# Substitutions in a nanobody directed at a cadherin domain of human Fat 4

Target, a cadherin domain of human Protocadherin Fat 4: TQPKYITILKEGEPIGTNVISIEAASPRGSEAPVEYYIVSVRCEEKTVGRLFTIGRHTGIIQTAAILDREQGACLYLVDVYAIEKSTAFPRTQRAEVEITLQDINDNPPVF

Starting nanobody: DVQLVESGGGLVQPGGSLRLSCAASGFTDSLVIMSWFRQAPGKEREFIGAIIVLNDPTYYAVSEKGRFTISRDNSKNTLYLQMNSLRPEDTAVYYCAAFDRRNERADFDELAYWGQGTLVTVSS

A model of the two together, with the target as the first chain:
């Protein structure tokens, strides 16, 4: 089965907030360093803009925008590729990250 | 249908420059990685580099020495390879490849779409 990560993010967090860490195993152990790239971010079946970043060498996903329900009250699906460096032909692993926004306020309506 | 068409190859003298293009069509919003490979006569196919479509970061082979630059036209699904300071050992067929988001386990050589290639000859 492919790796799948599930996490919750509070809405309205500052840009650069840590969301989750991704770790890929190298088939050659530590001799083939891995670089991480986000290749798509979707809300349901629609591709959305750049809402997250990933540390190229760390695999740490961070926010790249302030997220709230108006921007995407859906389940975010983030596809991450981990690419093993190679002199001849790179090998890739894919992981999917599900991110759910958590409501930080329950404001009653103003009449 | 999905299609990749390379162009811009030809004969160039050593020290010269050449810009290759790869036009991608038939993809909806599923295209996630575009890349360049080459294959010299009698050698295995060699990865040059790739670009991630979402944010356009580039990734080059470890052996790349900075003579080649990959870019993409944001308004078109067109991938470019700028080659400078060309040498006779750069003679090869250059291939464009693309990865689709729907490929859950992507080995570049098994699940990519490939173009037909464009020949670059570096010779006096």
């Amino acid at each position: 089965t492919q790796p799948k990560y599930i996490t919750i993010l509070k809405e309205g967090e500052p840009i650069g907030t840590n969301v989750i860490s991704i770790e890929a195993a190298s088939p050659r152990g530590s001799e083939a360093p891995v670089e991480y790239y986000i290749v798509s971010v979707r809300c349901e079946e629609k591709t959305v803009g750049r809402l997250f970043t990933i540390g190229r060498h760390t695999g740490i996903i961070q926010t790249a925008a302030i997220l709230d329900r108006e921007q995407g009250a859906c389940l975010y699906l983030v596809d991450v590729y981990a690419i093993e460096k190679s002199t001849a032909f790179p090998r890739t692993q894919r992981a999917e990250v599900e991110i759910t926004l958590q409501d930080i306020n329950d404001n009653p309506p103003v009449f | 249908d999905v299609q990749l068409v390379e162009s811009g190859g030809g004969l160039v003298q050593p020290g010269g420059s050449l810009r290759l293009s790869c036009a991608a069509s038939g993809f909806t919003d599923s295209l996630v990685i575009m890349s360049w490979f080459r294959q010299a006569p009698g050698k295995e196919r060699e990865f040059i580099g790739a670009i991630i479509v979402l944010n356009d970061p580039t990734y080059y082979a470890v052996s790349e020495k900075g003579r080649f630059t990959i870019s993409r036209d944001n308004s078109k699904n067109t991938l470019y390879l700028q080659m400078n300071s060309l040498r006779p050992e750069d003679t090869a067929v250059y291939y464009c490849a693309a990865f689709d988001r729907r490929n859950e386990r992507a080995d570049f050589d098994e699940l990519a779409y490939w173009g037909q290639g464009t020949l670059v000859t570096v010779s006096s």

The site lies across target strands that present Tyr37, Val39 and Tyr81 among the charged Glu35, Arg42, Asp79 and Arg94. Target loops add Thr47, Arg50, Lys85, Phe89 and Pro90. Numbering is sequential along each chain and follows no antibody scheme.

All structures and binding effects are model predictions, and experiments might show otherwise. Each design is compared with the baseline, the best nanobody so far.

## 1. Asn55→Tyr + Glu104→Tyr

Asn55 in CDR2 rests against target Arg50, while Glu104 in CDR3 grazes target Arg94. Predicted binding is reduced, and the starting sequence remains the baseline. The variant cannot be placed reliably, so contacts offer no explanation.

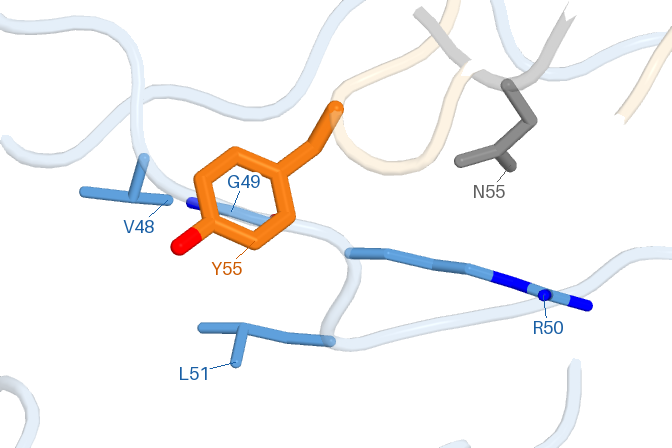
Asn55→Tyr overlaid on the baseline pose, with the old side chain gray, the new one orange and target Val48, Gly49, Arg50 and Leu51 blue. The close-ups each come from a single predicted structure, whose polar contacts are dashed; the text counts only contacts that most of the models share.

## 2. Pro57→Val

Pro57 in CDR2 lies against target Tyr37. The substitution is predicted to stabilize the complex and enters the baseline. Valine meets the same ring, while binder Tyr59 loses contact with target Glu35. The contacts do not explain the gain, though removing proline may relax the backbone.

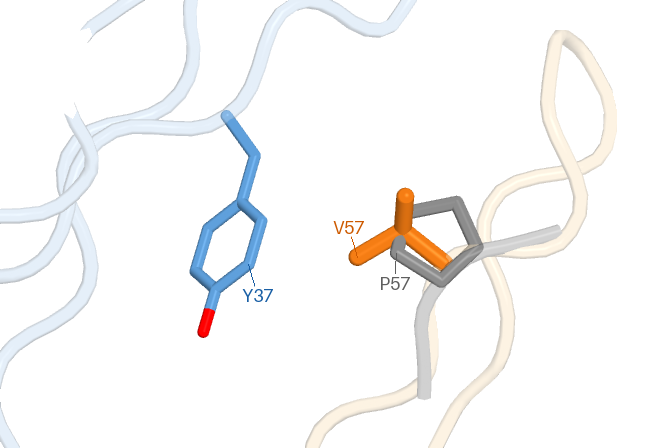
Pro57→Val beside target Tyr37.

## 3. Glu104→Thr

Binder Glu104 only brushes target Thr1, Gln2 and Arg94. Predicted binding is essentially unchanged, and glutamate stays. Threonine also skims Arg94, suggesting that the negative charge contributes little here.

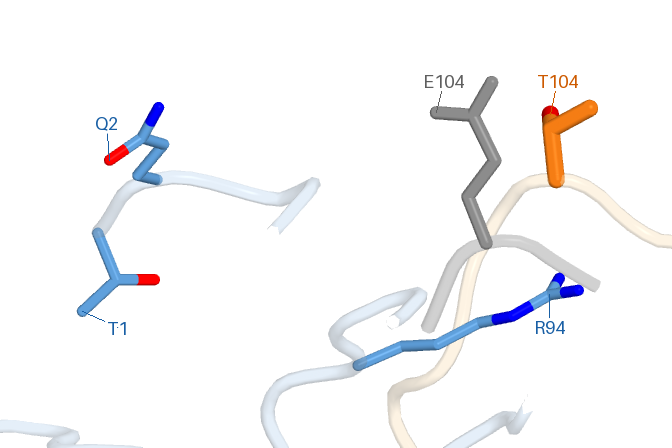
Glu104→Thr near target Thr1, Gln2 and Arg94.

## 4. Ile52→Val + Arg101→Ser

Ile52 in CDR2 covers target Tyr37 and Val39. Arg101 in CDR3 touches target Arg42, despite their like charges, and makes a backbone hydrogen bond to target Arg94. Computed binding goes down sharply, and the pair is discarded. No dependable pose emerges; shortening both side chains may remove too much contact surface.

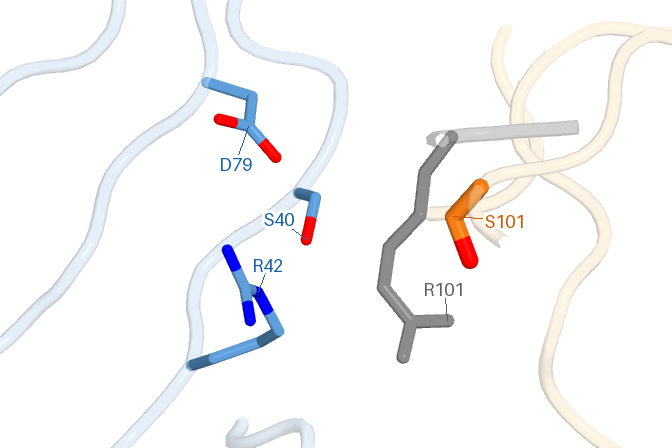
Arg101→Ser overlaid on the baseline pose, with target Ser40, Arg42 and Asp79.

## 5. Asn55→Tyr + Ala106→Asp

Asn55 contacts target Arg50, and Ala106 in CDR3 touches target Tyr81 while its backbone bonds to Thr92. The pair is predicted to strengthen binding and is carried forward.

Tyr55 spans target Ile38 and Arg50 and hydrogen-bonds to the Phe52 backbone. Target Arg50 also gains a salt bridge with binder Asp56 and a backbone hydrogen bond from binder Leu54. Asp106 makes little contact, so CDR2 seems the likelier source of the gain, although neither substitution is isolated.

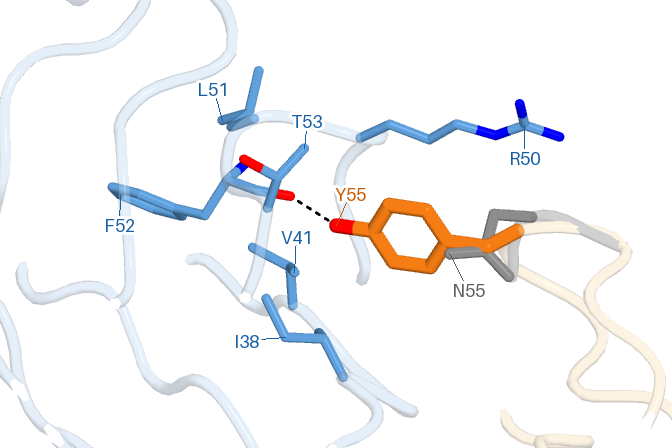
Asn55→Tyr among target Ile38, Arg50 and Phe52.

## 6. Arg101→Phe

Binder Arg101 still sits against target Arg42. Phenylalanine is predicted to destabilize the complex greatly and is not kept. Its backbone bonds to target Arg94, but the pose shifts, and other binder residues lose contacts with target Ser40, Thr47 and Tyr81. Removing the like charge is evidently insufficient; a wholly nonpolar ring may suit this polar patch poorly.

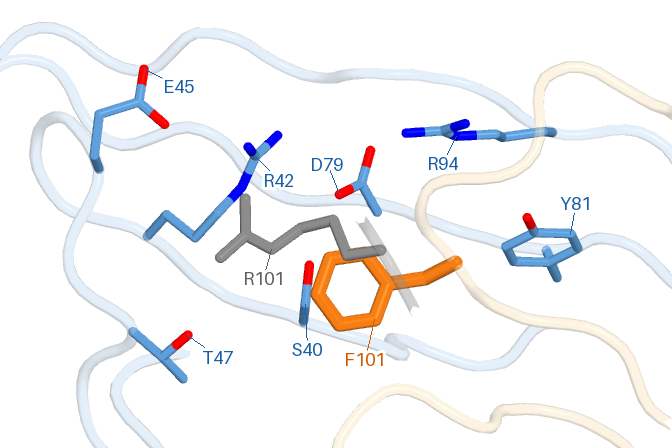
Arg101→Phe with target Ser40, Arg42, Asp79 and Arg94.

## 7. Ile33→Asn + Tyr55→Gln + Asp56→Tyr + Tyr59→His

Ile33 in CDR1 touches target Tyr81. In CDR2, Tyr55 and Asp56 hold target Arg50, and Tyr59 contacts target Tyr37, Ile83, Lys85 and Pro90. Predicted binding is greatly reduced, leaving the baseline in place. The pose is uncertain, but losing nonpolar surface and a salt bridge together is a plausible cause.

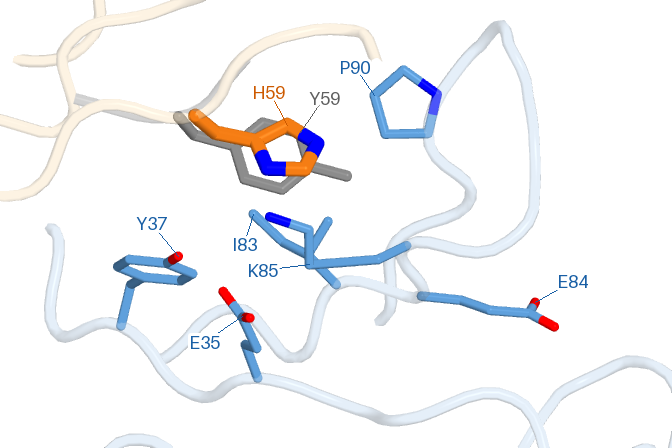
Tyr59→His overlaid on the baseline pose, with target Tyr37, Ile83, Lys85 and Pro90.

## 8. Ile33→Met + Leu54→Pro + Asp106→Val + Phe108→Asn

Leu54 in CDR2 fits against target Ser40, Val41, Gly49 and Arg50. Phe108 in CDR3 covers target Pro90, Thr92 and Tyr81, a ring that Ile33 also touches and Asp106 grazes. Computed binding goes down, and the set is dropped.

In a shifted pose, Val106 reaches target Tyr81 and Thr92, but Pro54 retains only Ser40, and Met33 and Asn108 contribute little. The lost packing probably outweighs the new.

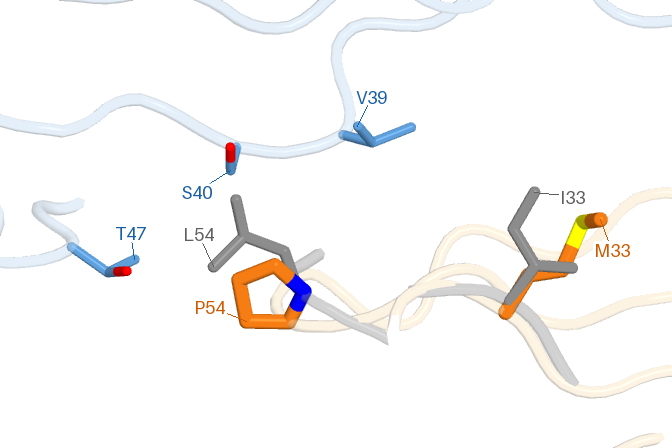
Leu54→Pro + Ile33→Met near target Val39, Ser40 and Thr47, with the baseline overlaid on the new pose.

## 9. Asp29→Ser + Tyr55→Asn + Phe108→Pro

Asp29 in CDR1 bonds through its backbone to target Thr47, while Tyr55 and Phe108 cover the patches around target Arg50 and Pro90. The combination is predicted to weaken binding severely and is set aside. No reliable pose results, perhaps because two separate aromatic contacts disappear at once.

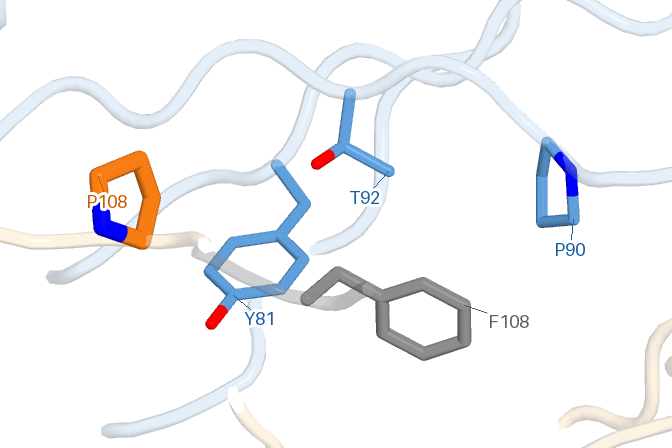
Phe108→Pro overlaid on the baseline pose, with target Tyr81, Pro90 and Thr92.

## 10. Val32→Ala + Tyr55→Asn + Phe99→Trp + Asp109→His

Val32 in CDR1 grazes target Val39, and Tyr55 engages target Ile38, Arg50 and Phe52. In CDR3, Phe99 brushes target Tyr81 and Asp109 meets target Phe89. Predicted binding is reduced, so the baseline stands.

Ala32 and His109 change little, and Trp99 finds no steady partner. Asn55 keeps only target Arg50, and binder Asp56 loses its salt bridge, so a looser CDR2 may be responsible.

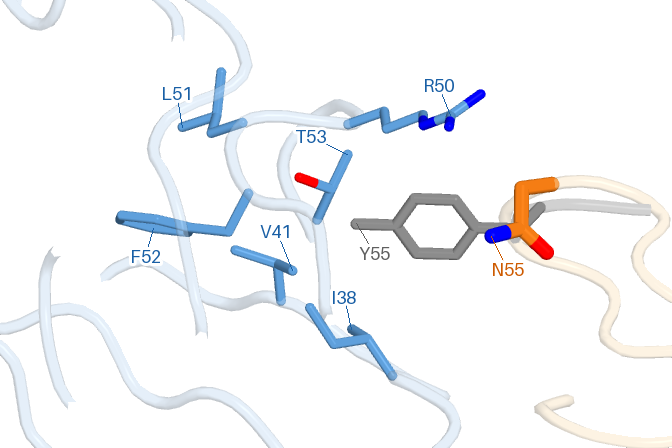
Tyr55→Asn with target Ile38, Arg50 and Phe52.

## 11. Phe99→Leu + Glu104→Tyr + Asp109→Gly

Of these CDR3 residues, Phe99 skims target Tyr81, Glu104 has no stable contact and Asp109 touches target Phe89. Computed binding goes up, and all three substitutions join the baseline.

Leu99 and Tyr104 both meet target Tyr81, and Tyr104 also lies against Arg94, probably outweighing the lighter contact of Gly109. Both tyrosines of design 1 are now present, which suggests that their effect depends on the surrounding sequence.

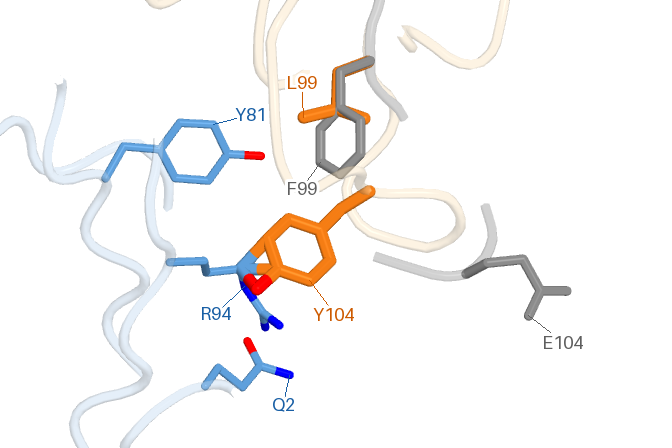
Glu104→Tyr + Phe99→Leu near target Gln2, Tyr81 and Arg94, with the previous baseline overlaid on the new pose.

## 12. Leu99→Pro + Arg105→Ser

Both CDR3 residues engage target Tyr81, Leu99 by packing and Arg105 through a backbone hydrogen bond. The pair is predicted to destabilize the complex and is not retained. Pro99 lacks steady contact and Ser105 merely grazes target Thr92, so a loosened hold on Tyr81 is the likely cost.

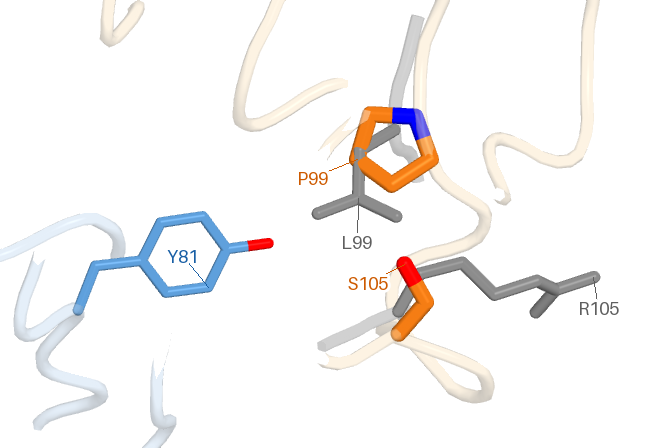
Arg105→Ser + Leu99→Pro around target Tyr81.

## 13. Tyr55→Asn + Leu99→Asp + Tyr104→Phe

Tyr55 holds target Ile38, Arg50 and Phe52, while Leu99 and Tyr104 share target Tyr81. Computed binding goes down, and the baseline is kept. Phe104 spreads across target Val39, Ser40, Asp79, Tyr81 and Arg94. That apparently cannot offset Asn55 retaining only Arg50 and the charged Asp99 scarcely reaching Tyr81.

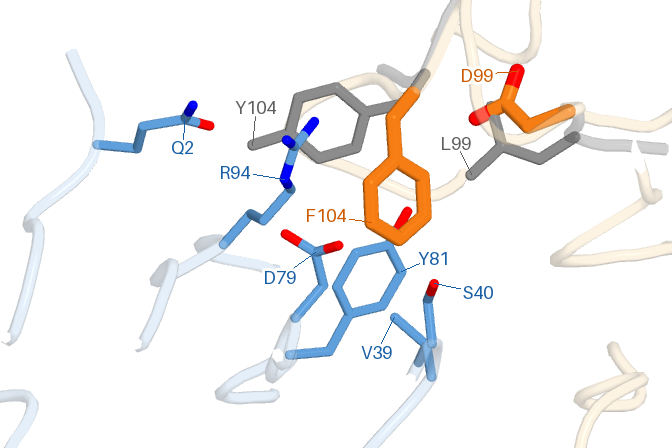
Tyr104→Phe + Leu99→Asp with target Val39, Asp79, Tyr81 and Arg94.

## 14. Ser30→Asp + Val32→Ile

In CDR1, Ser30 has no lasting contact and Val32 touches target Val39. Predicted binding is about the same, and neither substitution is adopted. Ile32 keeps its partner. Asp30 hydrogen-bonds to target Thr47 as binder Asp29 loses its own bond there, possibly an even exchange.

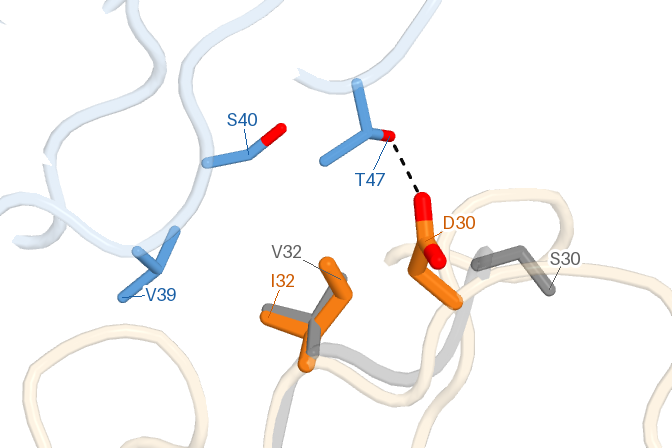
Val32→Ile + Ser30→Asp beside target Val39, Ser40 and Thr47.

## 15. Ser30→Asp + Tyr59→Thr + Arg101→Tyr + Asp107→Ser

Ser30 is unengaged, Tyr59 covers target Tyr37, Ile83 and Pro90, and Arg101 adjoins target Arg42. The backbone of Asp107 in CDR3 bonds to target Thr92. Predicted binding is improved, making this design the baseline.

The pose shifts. Asp30 forms a salt bridge with target Arg42 and bonds to Thr47, while Thr59 hydrogen-bonds to target Glu35, Tyr37 and Lys85. Tyr101 lies against target Ser40 and Arg42 and bonds to Asp79, plausibly through the hydroxyl that phenylalanine lacks in design 6. Ser107 has no steady partner. Better polar matching probably explains the gain, which cannot be assigned to one substitution.

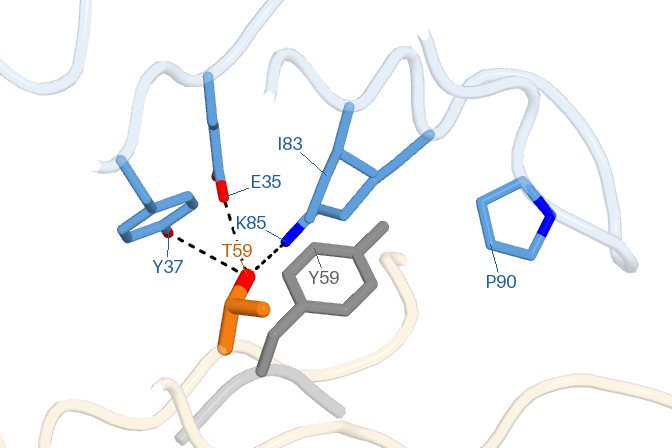
Tyr59→Thr with target Glu35, Tyr37 and Lys85.

## 16. Tyr55→Phe + Tyr101→Leu

Tyr55 hydrogen-bonds to the backbone of target Phe52, and Tyr101 to target Asp79. Replacing them is predicted to weaken binding greatly, so both stay. The variant adopts a different pose, with Phe55 on target Tyr37, Val39 and Ile83 and Leu101 on target Tyr81 and Thr92. The two hydroxyls may help set the nanobody's orientation.

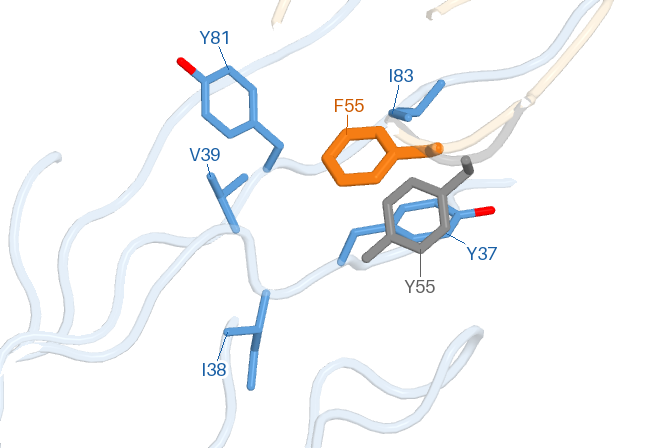
Tyr55→Phe near target Tyr37, Val39 and Ile83, with the baseline overlaid on the new pose.

## 17. Asp30→Ser + Ile33→Leu + Tyr104→Ile

Asp30 pairs with target Arg42, and Ile33 spans target Val39 and Tyr81. Tyr104 now contacts target Val39, Asp79 and Arg94 and bonds to the Val80 backbone. Computed binding goes down, and the set is discarded.

Ser30 disengages, Leu33 keeps only Tyr81, and Ile104 packs without hydrogen bonds. Binder Tyr101 also loses its bond to target Asp79, pointing to a depleted polar network as the likely cause.

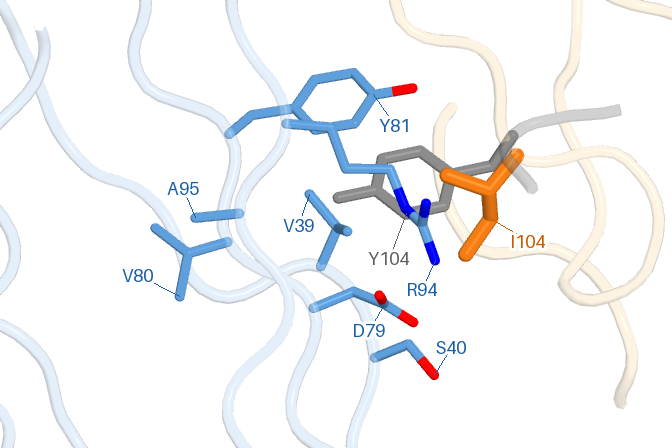
Tyr104→Ile among target Val39, Asp79, Val80, Tyr81 and Arg94.

## 18. Asp30→Glu + Thr58→Met + Arg105→Pro

Asp30 engages target Arg42 and Thr47, and Thr58 in CDR2 brushes target Tyr37 and Arg56. The Arg105 backbone bonds to the like-charged target Arg94. Predicted binding is effectively unchanged, and the baseline stands.

Glu30 keeps only the Thr47 bond, Met58 stays peripheral, and the Pro105 backbone bonds to target Tyr81 and Thr92 in a shifted pose. Relief of repulsion may balance the lost salt bridge.

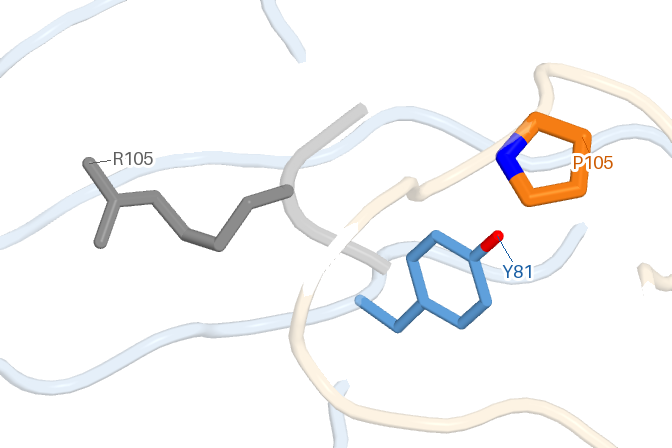
Arg105→Pro beside target Tyr81, with the baseline overlaid on the new pose.

## 19. Thr59→Asp + Tyr101→Thr

Thr59 bonds to target Glu35, Tyr37 and Lys85, while Tyr101 engages target Ser40, Arg42 and Asp79. The pair is predicted to destabilize the complex markedly and is rejected. No trustworthy pose is available, but aspartate may repel Glu35, and threonine is probably too short to reach Asp79.

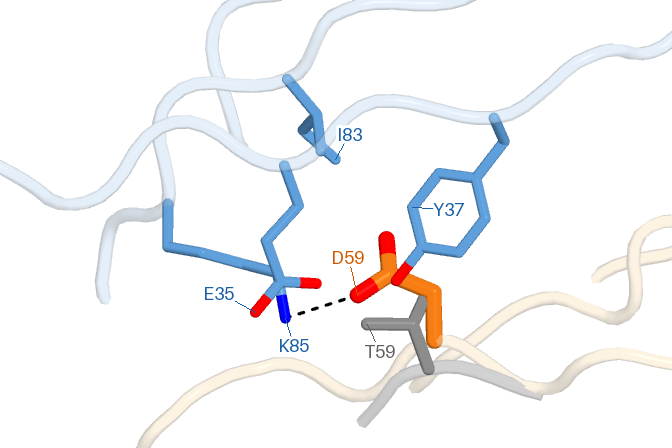
Thr59→Asp overlaid on the baseline pose, with target Glu35, Tyr37, Ile83 and Lys85.

## What the predictions favor

Design 15 is the best overall, with predicted binding greatly improved over the start. It carries the substitutions of designs 2, 5, 11 and 15.

Final nanobody: DVQLVESGGGLVQPGGSLRLSCAASGFTDDLVIMSWFRQAPGKEREFIGAIIVLYDVTTYAVSEKGRFTISRDNSKNTLYLQMNSLRPEDTAVYYCAALDYRNYRDSFGELAYWGQGTLVTVSS

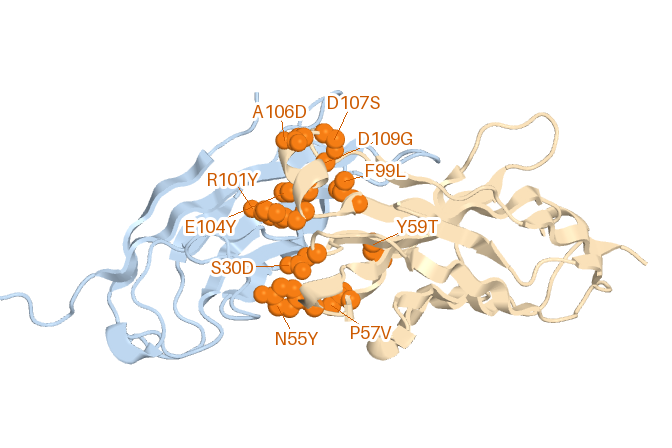
The final complex, with the target pale blue, the binder pale orange and side chains that differ from the start as orange spheres.

The predictions favor tyrosines that both pack and hydrogen-bond at binder positions 55, 101 and 104, facing target Arg50, Arg42 and Arg94 respectively. They also favor an aspartate at 30 within reach of target Arg42, and a small, neutral hydroxyl side chain at 59 beside target Glu35 and Lys85. Aliphatic residues at binder positions 33, 52, 54 and 57 cover target Tyr37, Val39 and Tyr81, while the binder's framework Phe37, Phe47 and Trp114 meet target Phe89 and Pro90.

Predicted binding suffers with phenylalanine at 101, and in designs that put a small or aliphatic residue there, remove Tyr55 or Phe108, or introduce aspartate at 59 or proline at 54 or 99. Most of these preferences come from combined substitutions, so they describe a favored set of contacts more firmly than the worth of any single residue.